# Redesigning a minibinder for an ASCH domain protein

The target is an ASCH domain-containing protein from Aliivibrio fischeri.

Target sequence: MEHEKYQSFSSDYFCSDEHNTNLCAELIRIGQKTATCSLNVWYESGEESMPTVCHLQVVVDWNGNPICIIEIDSVETCKYNEVTAEFAHAEGEGDRSLKWWREAHWRFFAAKCSELNIQPSEDMVLVLERFHVVYQ

Starting binder: QEEEEEEEERRRRLARLIIQFILRDLERLAANPDEDGEDEERIAEMAERLLDALRELGIDVSGEDVRSFLSSPEAIRDFRRLIER

The two are predicted to dock like this:
Amino acid sequence: MEHEKYQSFSSDYFCSDEHNTNLCAELIRIGQKTATCSLNVWYESGEESMPTVCHLQVVVDWNGNPICIIEIDSVETCKYNEVTAEFAHAEGEGDRSLKWWREAHWRFFAAKCSELNIQPSEDMVLVLERFHVVYQ
Amino acid sequence: QEEEEEEEERRRRLARLIIQFILRDLERLAANPDEDGEDEERIAEMAERLLDALRELGIDVSGEDVRSFLSSPEAIRDFRRLIER
């Protein structure tokens, strides 16, 4: 029996308020944002499900309006300090540079590590997802 | 053979998501009628996409029936009541 899943998509750094949520959804819709990342430790507890290649997800805005449908192309792990300029560009946020990416994501992931009582580290393992729009 | 079956299954999964996407968008349109007067164009476009998605799933409906369904807030509410039973 097939499962149909409807999942909202929320970007990590920019999805904390209405403006940034709507911006991320638009960046995804136009093809500028084609990647996102998360902390691997979030999945080790079992409370979050690891992203799955070929999974289809509906991207929604702050109010839940559907914006587009994406398909997951790849799921890989990578240490924070090994994230490439190419991946930072694919995330499409800020000025799309690795420097901007590192500053924004260190602040974000360090805060999340503190909430978990874990020391943040440049060796912390991230889950990198890539995706593309299949319907808008 | 196996790749073809996987692609066909993916197309059906996508069609189901498109239907869900359209139905949610229609519910929002019905609840918040658009003051700029472009709802009719959006509904017509959604009807064509909905018909294509239904056809991918093997569901035989006419384009006239789909457009009539999508143009009626009462029909949308009736559909919701049916799926809640």

Every structure here is computed, and every verdict on binding is a prediction drawn from a modelled interface, not a measurement.

## Polar side chains along helix 1

Problem: R13A and R24E remove two arginines from binder helix 1, which rest against target Leu56 and Tyr6, respectively. Does this compromise binding?

Solution: Yes, predicted binding is compromised, and the starting design remains the parent, the design we build on. The mutant has no reliable placement on the target. Lost packing may be responsible, but neither replacement is tested alone.

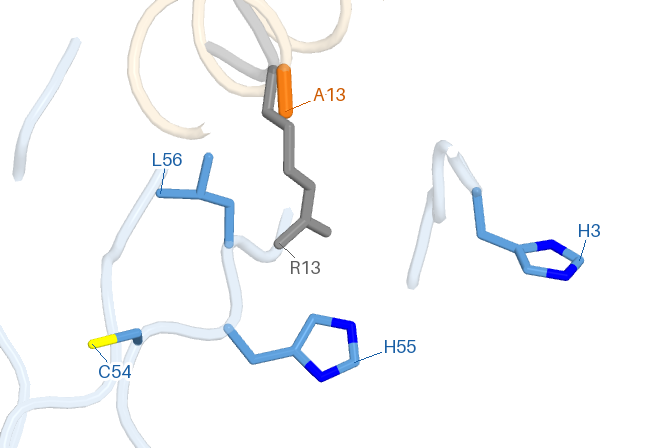
R13A on the parent's pose, with the old side chain gray, the new one orange and target His3, Cys54, His55 and Leu56 blue. Throughout, dashed lines are the polar contacts of just the one model drawn; some don't hold up in repeat predictions, and the text doesn't count them.

Problem: E9H changes a helix 1 residue with no lasting target contact, while R28T replaces an arginine lying against target Asn65. What would you expect this to do to binding?

Solution: Probably weaken it, by the prediction, so the parent stays. No convincing bound arrangement emerges. Short, branched threonine may fail to reach Asn65, though the histidine could also matter.

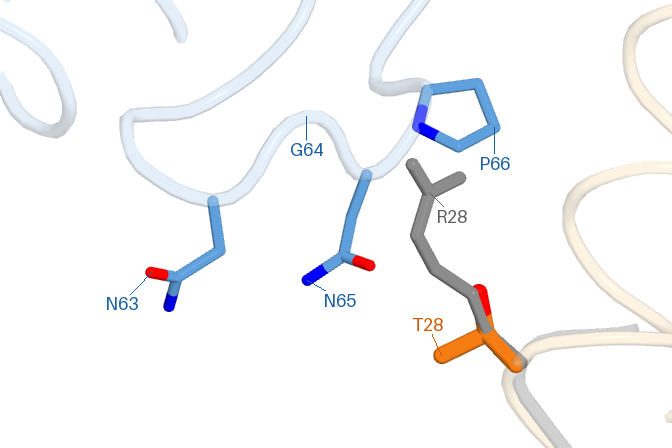
R28T on the parent's pose, beside target Asn63, Gly64, Asn65 and Pro66.

Problem: R10S replaces the binder arginine that forms a salt bridge with target Glu71, and R28G removes the side chain touching target Asn65. Gain, loss, or wash?

Solution: A predicted loss, with an uncertain pose, and both are dropped. Serine cannot supply the positive charge, and flexible glycine may destabilize the helix.

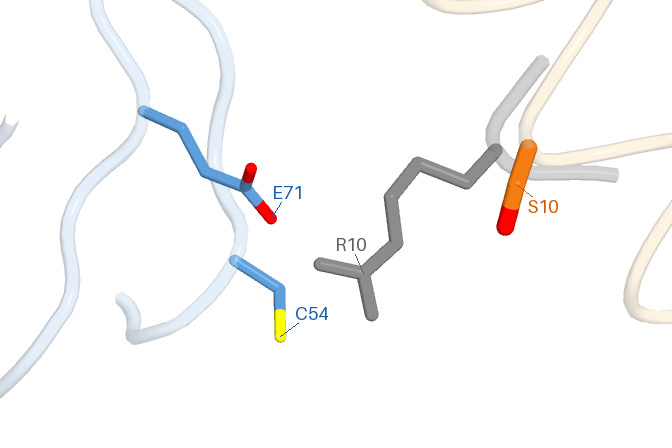
R10S on the parent's pose, near target Cys54 and Glu71.

Problem: R10E, I22P and R28V alter binder residues that respectively pair with target Glu71, graze Tyr135 and lean on Asn65. Is this favourable for binding?

Solution: No, it is predicted to be unfavourable, and the parent stands. The mutant cannot be placed with confidence. Glutamate may repel Glu71 and proline may kink helix 1, but their effects cannot be separated from the valine's.

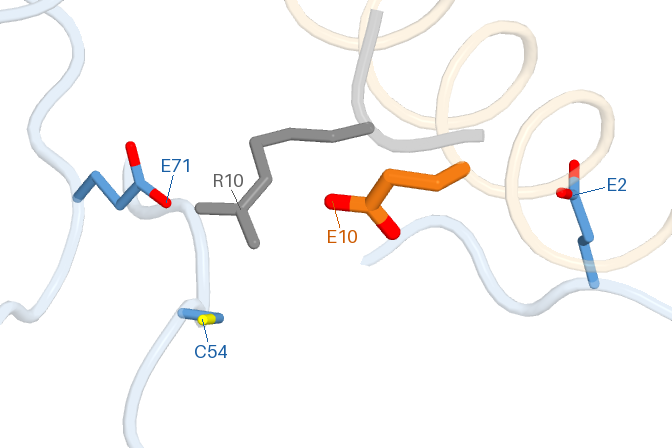
R10E on the parent's pose, near target Glu2, Cys54 and Glu71.

Problem: Binder Gln20, in helix 1, only brushes target Glu4 and Tyr6. Does Q20L help or harm binding?

Solution: It helps in the model, and this mutant becomes the parent. Leu20 settles against Tyr6, while binder Arg24 loses its contact with that ring. A nonpolar side chain probably suits the aromatic surface better than an amide does.

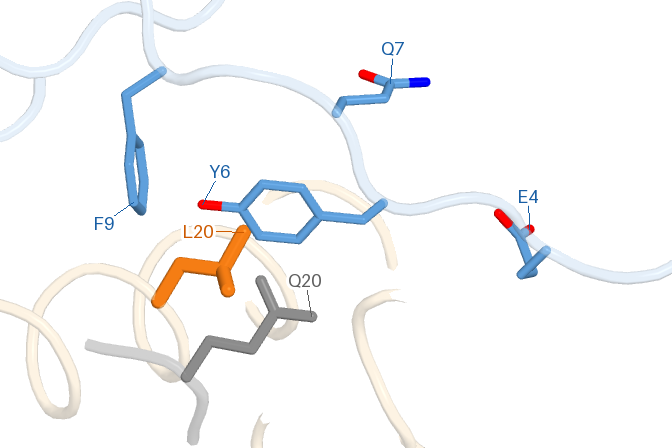
Q20L beside target Glu4, Tyr6, Gln7 and Phe9.

## The target's strands and flanking loops

Problem: L20F enlarges the leucine against target Tyr6. R49Y replaces a helix 2 arginine that lies against target Tyr135 and hydrogen bonds to it and to the Gln136 backbone. Would you expect a looser hold?

Solution: Yes, the predicted hold is far looser, and neither replacement is kept. With no trustworthy pose, crowding at Tyr6 and lost hydrogen bonds are only candidate explanations.

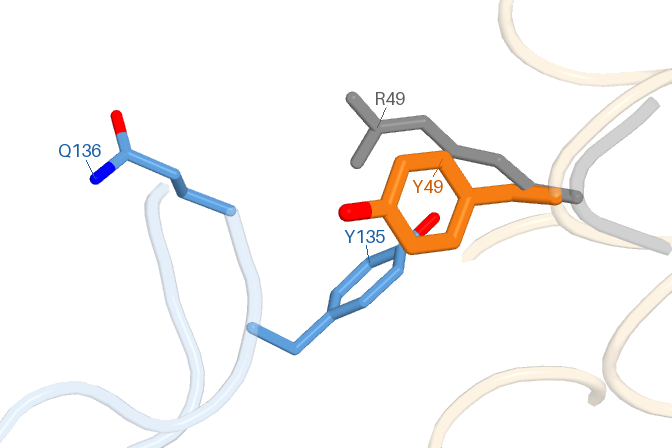
R49Y on the parent's pose, beside target Tyr135 and Gln136.

Problem: R10K and R16I replace helix 1 arginines that form salt bridges with target Glu71 and Glu4, respectively. Is binding compromised?

Solution: Yes, modelled binding suffers, and the parent stays. Lys10 keeps the Glu71 bridge and touches target Leu56, but Ile16 makes no stable contact and the binder shifts. Losing the Glu4 bridge may be the cost, though lysine could also be an imperfect substitute.

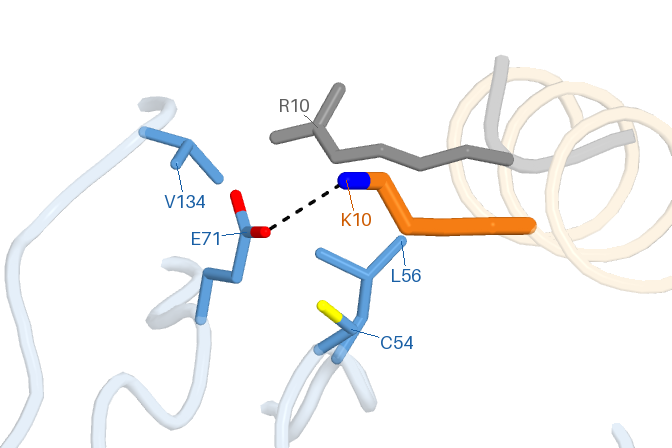
R10K among target Cys54, Leu56, Glu71 and Val134.

Problem: R80E and E84I change two helix 4 residues that have no consistent contact with the target. What, if anything, should happen to binding?

Solution: Probably nothing: the prediction is about the same, and the parent is retained. Neither new residue engages the target, which likely explains the result. Binder Arg24 gains a hydrogen bond to the backbone of target Gly64, without evident benefit.

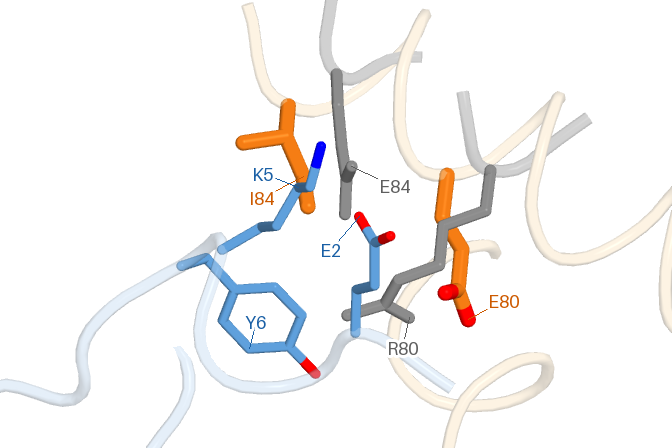
E84I and R80E, with target Glu2, Lys5 and Tyr6.

Problem: In the current parent, Arg24 rests on target Pro66, and Arg28 has no regular target partner. Are R24L and R28Q a gain, a loss, or a wash?

Solution: A predicted gain, and both carry forward. Leu24 touches target Tyr6 and Pro66, and Gln28 meets Asn65, although binder Leu14 and Phe21 lose touch with target Leu56 and Val58, respectively. Leucine plausibly suits the two rings and glutamine the polar loop, but the credit cannot be divided.

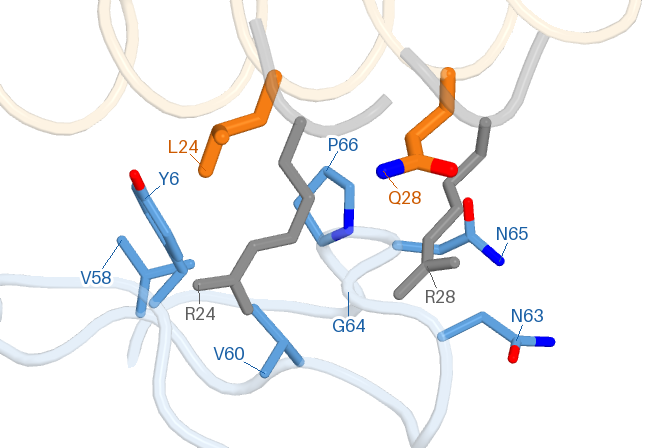
R24L and R28Q, with target Tyr6, Val58, Asn65 and Pro66.

Problem: F21L shrinks the binder side chain spanning target Pro66, Ile67, Cys68, Ile69 and Tyr135. R49Y again replaces the arginine bonded to target Tyr135 and Gln136. Is the pair favourable?

Solution: No, it is strongly unfavourable in the prediction, with no dependable pose, and the parent stays. Leucine may underfill the space the ring occupies. However, R49Y also appears in an earlier large loss, so F21L cannot take the blame alone.

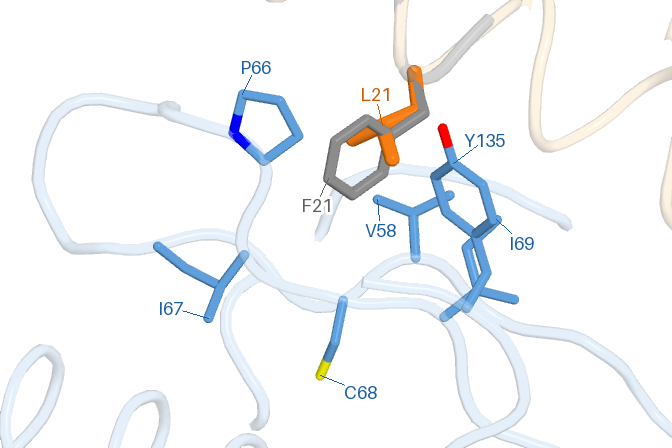
F21L on the parent's pose, amid target Val58, Pro66, Ile67, Cys68, Ile69 and Tyr135.

## The rim and supporting helices

Problem: D25E lengthens a binder side chain touching target Pro66. E41R in helix 2 and V66A in helix 3 change residues without persistent target contacts. Do they help or harm?

Solution: They help predicted binding, and all three join the parent. Glu25 still touches Pro66, and the other two remain unengaged. Binder Leu14 regains target Leu56, while Arg49 loses its Tyr135 packing and Gln136 hydrogen bond. These contacts do not clearly explain the gain.

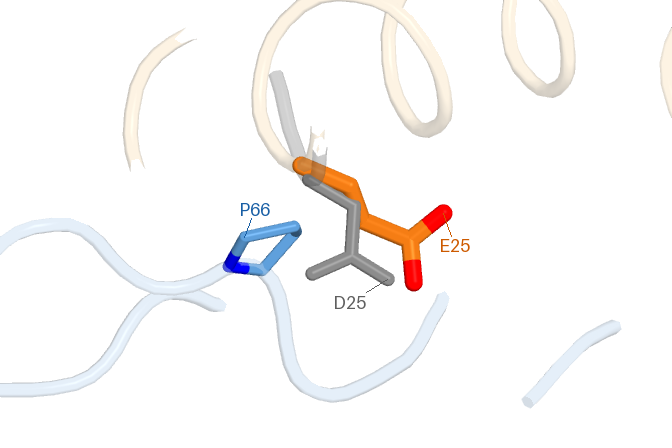
D25E beside target Pro66.

Problem: D36P in helix 2 and F69L in helix 3 replace residues with no sustained target contact. Would you expect them to loosen the binder's hold?

Solution: No, the computed hold tightens, and both are kept. Neither new residue joins the interface, though binder Arg49 again lies against target Tyr135. An adjustment of the binder's own fold is possible, but the cause is unclear.

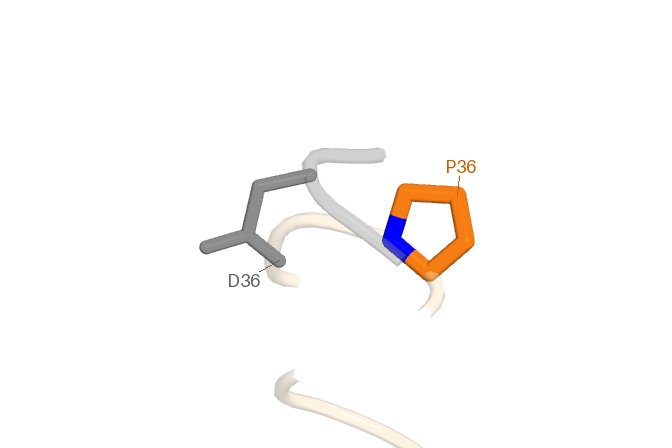
D36P, with no target residue near enough to be drawn.

## Helix 1 across the hydrophobic patch

Problem: L14M replaces a binder leucine on target Ile69, and F21W enlarges the ring contacting target Pro66 through Ile69 and Tyr135. Does this compromise binding?

Solution: Yes, predicted binding weakens, so the parent stays. Met14 adds target Leu56, Val134 and Tyr135, and Trp21 adds Gln136. Yet binder Leu17, Gln28 and Arg49 lose their packing against target Gln57, Gly64 and Tyr135, respectively. The longer side chains may gain contacts at the expense of the overall fit.

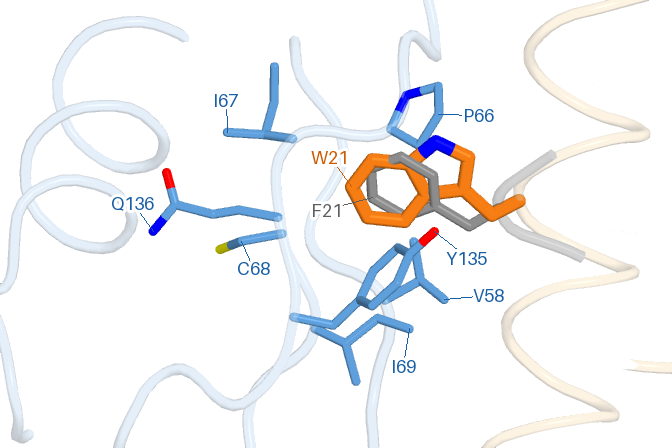
F21W amid target Val58, Pro66, Ile67, Cys68, Ile69, Tyr135 and Gln136.

Problem: L17A trims a binder leucine touching target Leu56, Gln57, Val58 and Ile69. F79M changes a helix 4 residue with no firm target contact. What would you expect of binding?

Solution: It probably strengthens, according to the model, and this mutant becomes the parent. Ala17 retains Leu56 and Ile69, binder Leu20 reaches Val58, and Arg10 loses its packing against target Glu71 while keeping the salt bridge. Alanine may let the helix seat better, though Met79 could contribute indirectly.

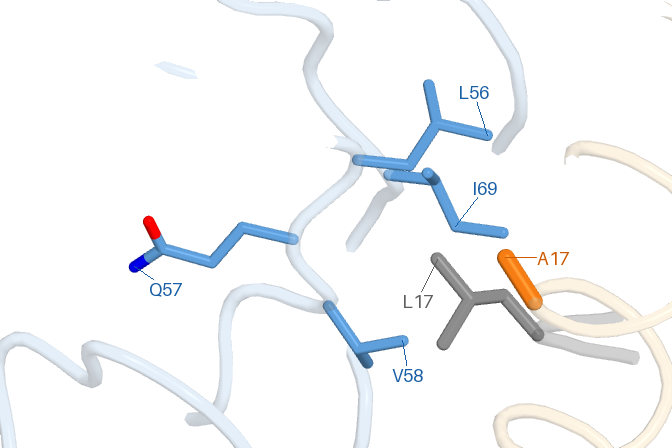
L17A facing target Leu56, Gln57, Val58 and Ile69.

Problem: Binder Ile18 sits against target Tyr135. Is I18Y a gain, a loss, or a wash?

Solution: A predicted loss, so isoleucine stays. Tyr18 still touches Tyr135, but binder Leu14 loses target Ile69. The bulkier ring may push the neighbouring helical turn out of place.

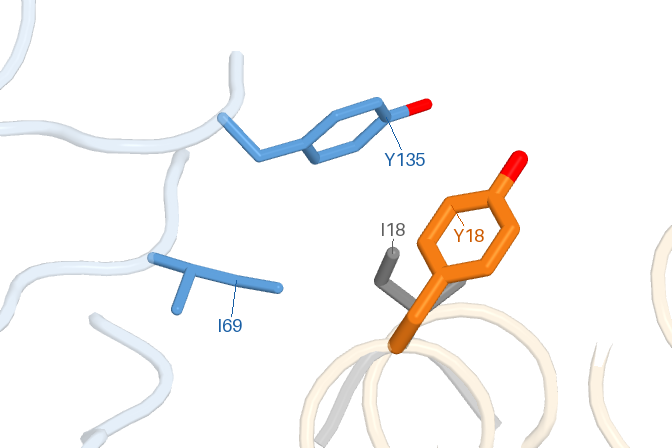
I18Y beside target Ile69 and Tyr135.

Problem: R10S replaces the binder arginine paired with target Glu71, and E25I replaces the glutamate against target Pro66. Is this a favourable change?

Solution: No, predicted binding is far worse, and neither is adopted. The mutant finds no well-defined pose. A missing salt bridge would fit the earlier results with serine and glutamate at position 10, although Ile25 may add to the loss.

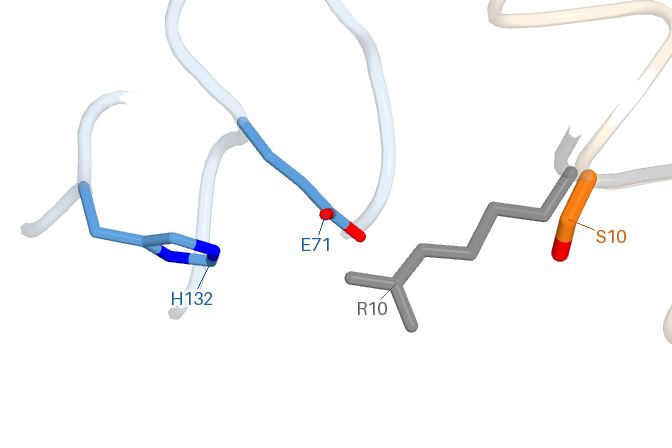
R10S near target Glu71 and His132.

## The whole interface

The best design is the parent established by L17A and F79M, and its predicted binding is far better than that of the start. It also carries Q20L, R24L, D25E, R28Q, D36P, E41R, V66A and F69L.

Final binder: QEEEEEEEERRRRLARAIILFILLELEQLAANPDEPGEDERRIAEMAERLLDALRELGIDVSGEDARSLLSSPEAIRDMRRLIER

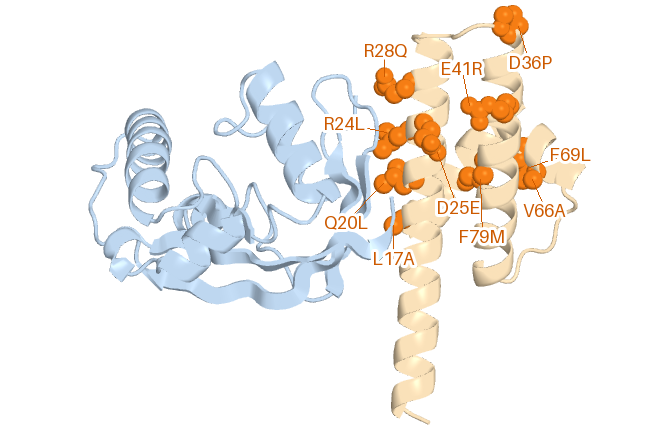
The final complex, with the target pale blue, the binder pale orange and side chains that differ from the start as orange spheres.

The predictions favour a nonpolar face on helix 1, sized to fit the target's strands and loops. In the confidently modelled final interface, binder Leu14 and the small Ala17 cover target Leu56 and Ile69, and Ile18 meets Tyr135. Binder Phe21 spans target Pro66 through Ile69 and Tyr135. Binder Leu20 and Leu24 share target Val58 and reach Tyr6 and Pro66, respectively, with the leucine at 20 supported by a single replacement.

Around that face, the models favour long polar side chains. Binder Arg10 forms a salt bridge with target Glu71, and Arg49 hydrogen bonds to Tyr135. Binder Glu25 rests on target Pro66, while Gln28 lies along Gly64 and Asn65 and bonds to the Asn63 backbone. Binder Glu84 pairs with target Lys5, though replacing it in an earlier parent makes little difference.

The predictions argue against tyrosine at binder position 18. They also discourage resizing Phe21, replacing Arg10 or Arg49, and putting proline or glycine into helix 1, although those lessons come from combined replacements. Extra contacts alone are a poor guide: the mutant with Met14 and Trp21 reaches new target residues yet is predicted to bind less well.